Client: The target is an MBL fold metallo-hydrolase from Actinomycetes, possibly one domain of it: MVVDAPGHTAGSIALYLAEPRVLFTGDAVARSPQGQVMLGVFNVDPSEAAASFKRLATLDTEIACFGHGEPLTRDAAAELQAVTAHT

The starting minibinder is: SNQFGVKVKKSQKRPVILTLARIYRDIMNSGGKNADKIITEGGKKNPDAKKIAKKILKRAKKKNLSPADLQKFYIQQFAAAMEEVAKQ

The two are predicted to dock like this:
Amino acid sequence: MVVDAPGHTAGSIALYLAEPRVLFTGDAVARSPQGQVMLGVFNVDPSEAAASFKRLATLDTEIACFGHGEPLTRDAAAELQAVTAHT
Amino acid sequence: SNQFGVKVKKSQKRPVILTLARIYRDIMNSGGKNADKIITEGGKKNPDAKKIAKKILKRAKKKNLSPADLQKFYIQQFAAAMEEVAKQ
């Protein structure tokens, strides 16, 4: 399932696979070398990017694959939600 | 559907999916460069994931895509592979 995730660039998309519960976030979400999940950097529209991140965090996700950083390998939804709760 | 022709044992579905996720991350970080080397190294302990990723690379090379279209192709192919493994 393609999910629109605007804010980083106008055409930014994410992809969600319900069966394996896998989310590909594209550049909307990243994971730092220290392992912190964070909003992607260099956003054209930071408010729109934050809204996209919050929408992605609502998906029932086990595994999150980022364009940058190590994938989250279990209970990824909880970790995404924890980050968006502080924003 | 069996687009990748690789049967995966139930106990290996999660290891295969995670290996594919790491190979995908490395390909995206490289901007699509050195995909052959990335797949060889990333899959050396997981023959099923390695076979799947090599098929994706072979398909990508046949398409002669722009850099932007190539990255979209990799996203679609790695996602399709993970879904196929999960649904076996």

Consultant: All structures here are model-generated, and their effects on binding are predicted, not measured.

Client: What does I17V do in the binder's first helix?

Consultant: Ile17 grazes the target's Pro20, Val22 and Ile63. The edit is expected to enhance affinity, and this mutant becomes the incumbent. Valine still brushes Pro20 and Val22, so the contacts offer little explanation.

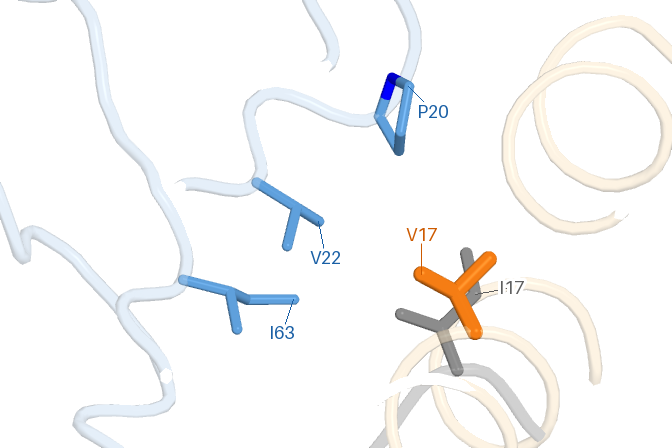
I17V beside target Pro20, Val22 and Ile63, with the old side chain gray, the new one orange and target residues blue. Each close-up shows one of several predicted models, with close polar atoms joined by dashes; the description keeps to bonds found in a majority of the models.

Client: What about Y24A with A86F?

Consultant: The binder's Tyr24 rests on target Leu15 and Phe24, while Ala86, in helix 4, meets target Glu19 and Pro20. The pair is predicted to destabilize the complex severely, and no reliable pose emerges. Lost packing at 24 or crowding at 86 could be responsible.

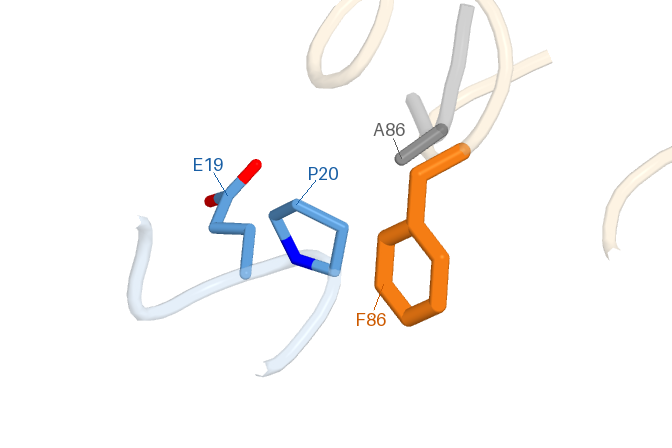
A86F with target Glu19 and Pro20.

Client: And K87L?

Consultant: Lys87, in helix 4, lies against the target's Glu19. The modelled interaction gets weaker. Leucine keeps that contact, but presumably misses the attraction of a positive charge to the glutamate.

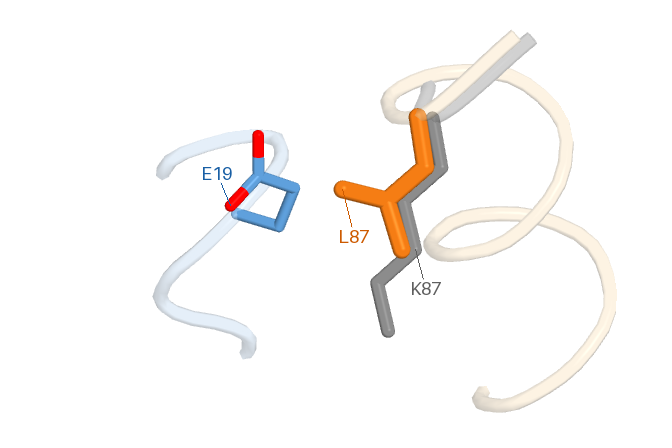
K87L with target Glu19.

Client: Suppose that position takes K87E?

Consultant: Replacing the same lysine beside target Glu19 is predicted to be deleterious. The new glutamate still touches Glu19, bringing like charges together, and they probably repel.

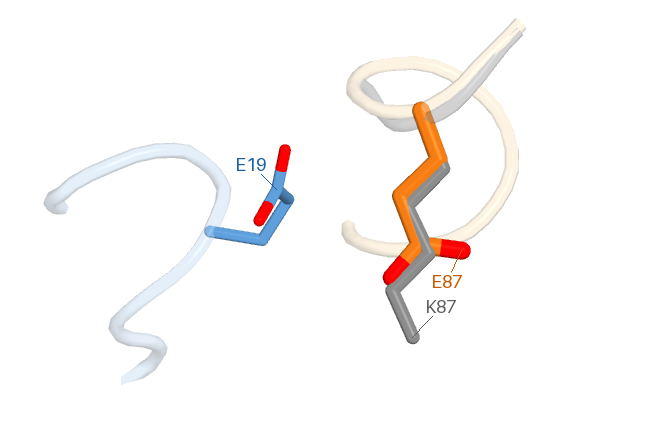
K87E with target Glu19.

Client: How does L18Q with Y24H fare?

Consultant: In helix 1, Leu18 leans on target Thr73, and Tyr24 on target Leu15 and Phe24. This mutant is expected to reduce affinity sharply. It has no trustworthy pose. Both edits add polarity where nonpolar packing may matter, but their effects cannot be separated.

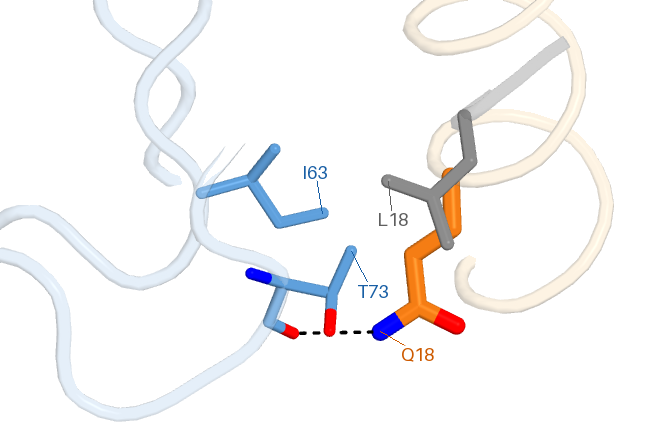
L18Q with target Ile63 and Thr73.

Client: What happens when R25D reverses a charge?

Consultant: Arg25, in helix 1, touches target Cys65 and hydrogen-bonds to the backbone of Phe66 and Gly69. The reversal is predicted to be neutral, so the incumbent stays. Asp25 bonds to the backbone of Phe66, Gly67 and Glu70 and packs against Glu70 and Pro71. Neighbouring binder residues change partners too, suggesting that rearrangement offsets the losses.

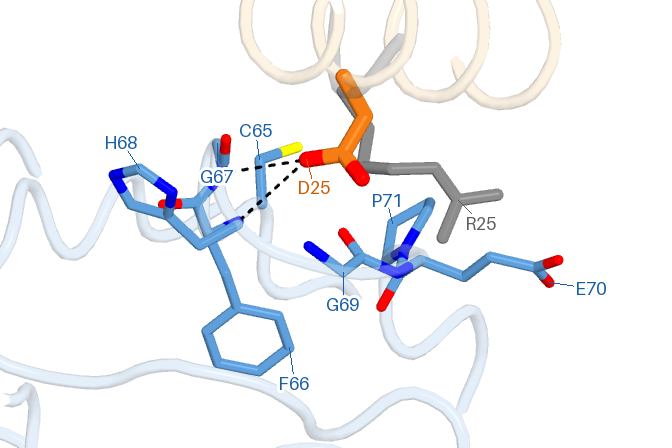
R25D, with the old binder laid onto the new pose, near target Cys65 through Pro71.

Client: What does A21K bring?

Consultant: Ala21, in helix 1, sits against the target's Phe24. Lysine is predicted to be highly damaging, leaving no dependable pose. A long, charged side chain probably cannot fit this close to the aromatic ring.

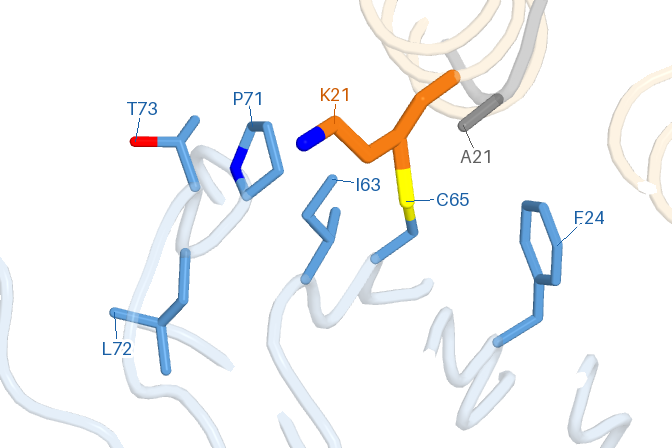
A21K with target Phe24, Ile63, Cys65, Pro71, Leu72 and Thr73.

Client: And R14L together with K87R?

Consultant: Arg14, in helix 1, forms a salt bridge with target Glu62 and a hydrogen bond to Thr73's backbone; Lys87 touches target Glu19. The modelled interaction gets far weaker, and the binder's placement becomes uncertain. Leucine's side chain cannot hydrogen-bond, whereas K87R conserves charge, so position 14 is a plausible but unproven cause.

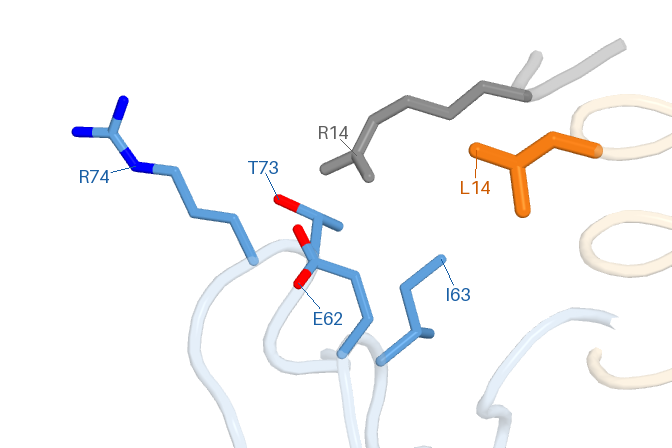
R14L with target Glu62, Ile63, Thr73 and Arg74.

Client: What comes of L18E with E83D?

Consultant: Leu18 contacts target Thr73, and Glu83, in helix 4, contacts target Leu17. Together the edits are predicted to destabilize the complex greatly. Both new residues keep those partners, but helix 1's contacts shift: Ala21 leaves target Phe24, Tyr24 leaves Leu15, and Arg25 loses its bond to Phe66, each finding another contact. Charge at 18 may be unwelcome, though neither edit is isolated.

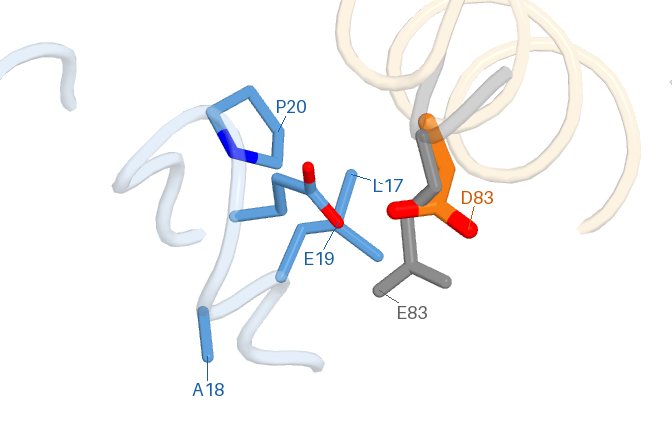
E83D with target Leu17, Ala18, Glu19 and Pro20.

Client: How about M82F?

Consultant: Met82, in helix 4, nestles against Leu17 and Phe24 on the target's strands. A large drop in affinity is expected. Phenylalanine reaches both, yet binder Tyr24 loses Leu15 and Arg25 loses its bond to Phe66. The rigid ring may displace helix 1 where flexible methionine does not.

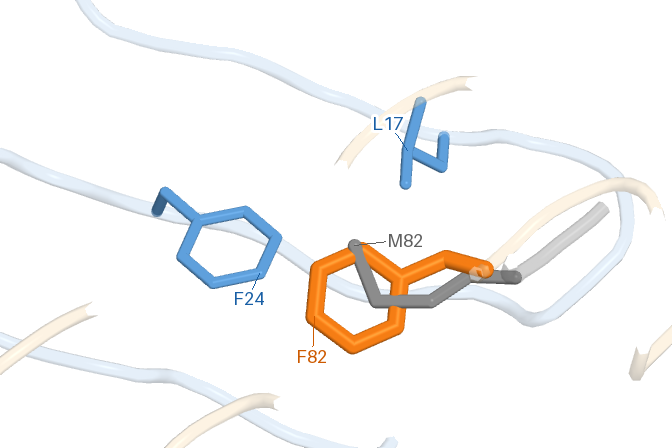
M82F with target Leu17 and Phe24.

Client: What if R14H and R25K come together?

Consultant: Arg14 pairs with target Glu62 and bonds to Thr73's backbone; Arg25 touches Cys65 and bonds to the backbone of Phe66 and Gly69. The combination is predicted to be beneficial and becomes the incumbent. His14 gives up the salt bridge, keeps the hydrogen bond, and packs against Ile63, Thr73 and Arg74. Lys25 preserves the backbone bonds and rests on Phe66, while binder Val17 settles onto target Pro20. Closer packing may explain the gain, but neither edit can take sole credit.

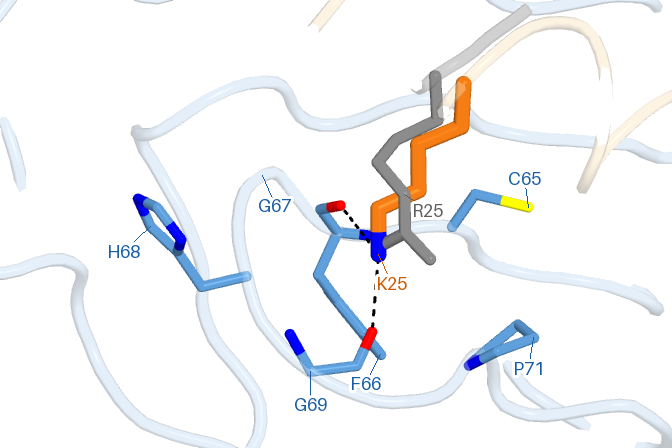
R25K with target Cys65 through Gly69, and Pro71.

Client: And reverting with V17I?

Consultant: Val17 now rests on target Pro20. The reversion is predicted to be tolerated with no real change, and valine stays. Isoleucine holds the same contact, and binder Glu83 also reaches Pro20. Valine's earlier advantage apparently depends on its surroundings.

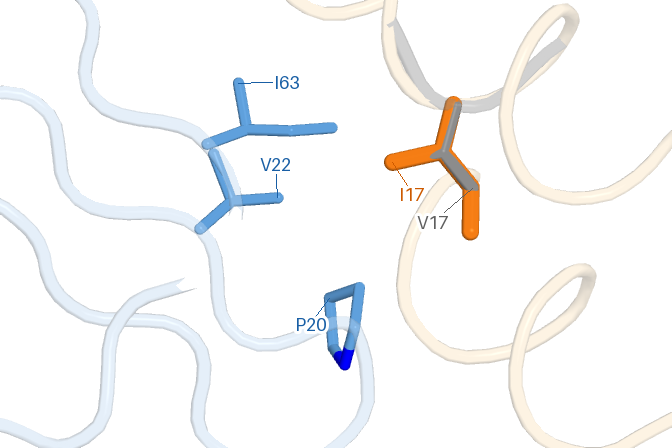
V17I with target Pro20, Val22 and Ile63.

Client: What about R22L with E83K?

Consultant: Arg22, in helix 1, makes a salt bridge with target Glu70 and lies on Pro71; Glu83 only skims target Leu17, Glu19 and Pro20. This mutant is expected to reduce affinity. Leu22 keeps Pro71 without the bridge, and Lys83 meets Glu19. Binder Val17 also loses Pro20, and Lys25 its bond to Gly69. These losses may add up, though either edit could be responsible.

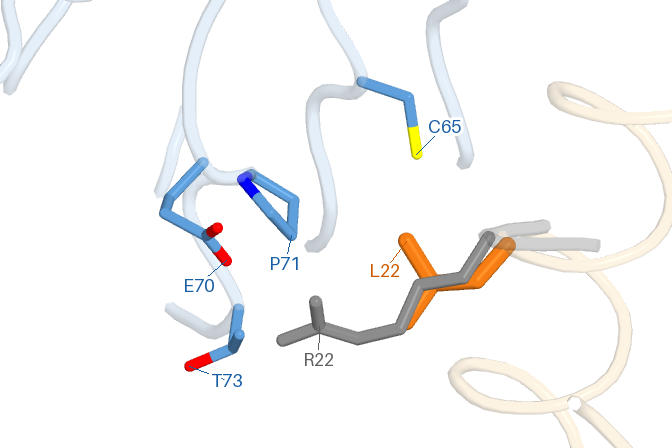
R22L with target Cys65, Glu70, Pro71 and Thr73.

Client: How does A21F with N29D turn out?

Consultant: Ala21 abuts target Phe24, and Asn29, further along helix 1, hydrogen-bonds to target Gly67's backbone. The pair is predicted to be strongly deleterious, with no credible pose. Crowding at 21 would fit the A21K result, but aspartate also removes a hydrogen-bond donor.

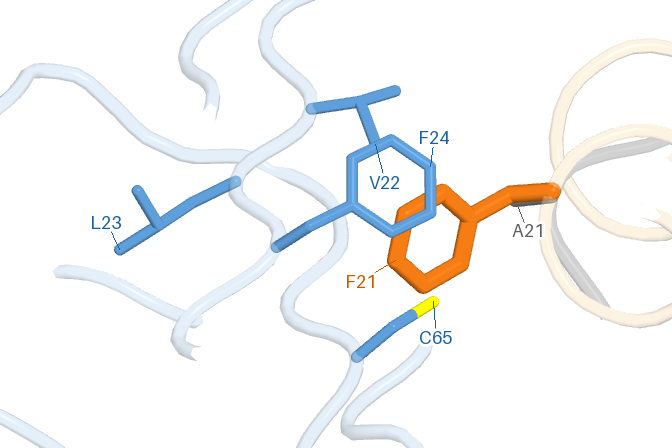
A21F, laid onto the earlier design's pose, with target Val22, Leu23, Phe24 and Cys65.

Client: What does Y24V do?

Consultant: The binder's Tyr24 covers target Leu15 and Phe24. The modelled interaction gets stronger, making this the incumbent. Valine retains only Phe24, while binder Lys25 trades its backbone bonds for packing on target Phe24, Cys65 and Pro71, and Val17 slips off Pro20. A compact hydrophobic residue may let the helix seat better; the aromatic ring is evidently dispensable.

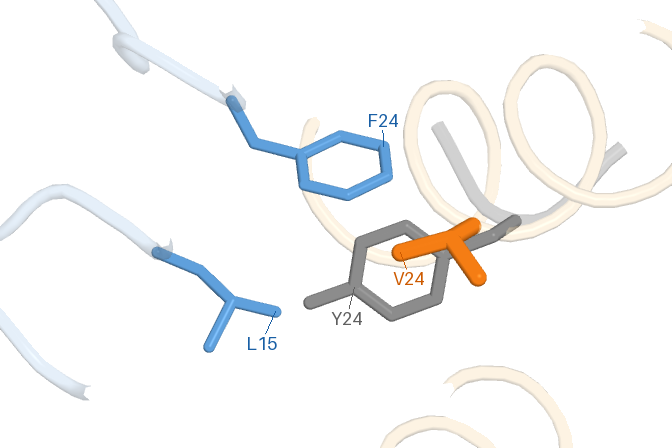
Y24V with target Leu15 and Phe24.

Client: And R22K?

Consultant: Arg22 still pairs with target Glu70 and lies on Pro71. Affinity is expected to stay about the same, so arginine remains. Lysine keeps Pro71 but loses the salt bridge, which suggests that the bridge itself is not essential.

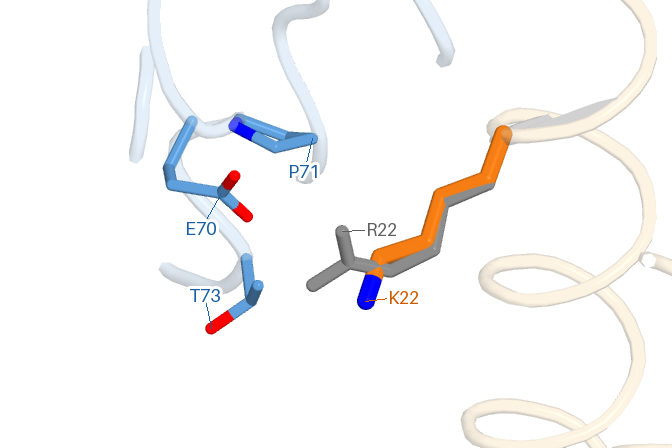
R22K with target Glu70, Pro71 and Thr73.

Client: Which design is best overall?

Consultant: The one carrying R14H, I17V, Y24V and R25K, which has a confidently modelled interface and is predicted to bind far better than the start: SNQFGVKVKKSQKHPVVLTLARIVKDIMNSGGKNADKIITEGGKKNPDAKKIAKKILKRAKKKNLSPADLQKFYIQQFAAAMEEVAKQ

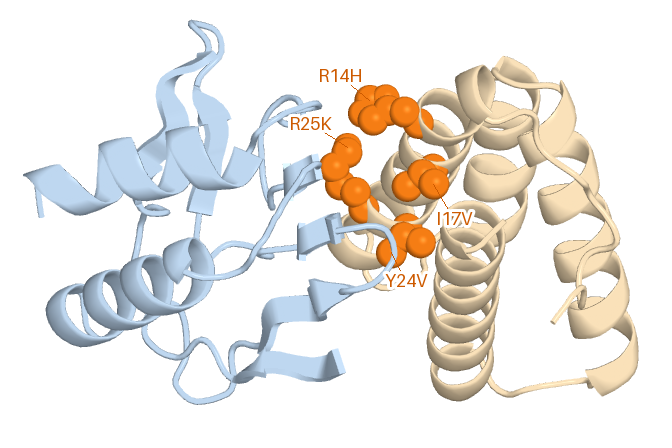
The final complex, with the target pale blue, the binder pale orange and side chains that differ from the start as orange spheres.

Client: So what does this target want from a binder?

Consultant: The predictions favor compact or flexible nonpolar side chains around the target's Phe24 and Leu17: binder Ala21, Val24, Met28, Ala79 and Met82. Avoid lysine at 21 and phenylalanine at 82. Phenylalanine at 21 or 86 is also suspect, though it appears there only in double mutants.

Along the target's Ile63 to Arg74 stretch, they favor packing combined with backbone hydrogen bonds. Binder His14 and Asn29 supply both, while Leu18 and Lys25 add packing. Position 25 accepts varied charge, and 22 takes arginine or lysine beside target Glu70. Polar replacements at 18 and leucine at 14 or 22 look risky, again only on paired evidence. Beside target Glu19, the predictions favor lysine at binder position 87 over leucine or another acid.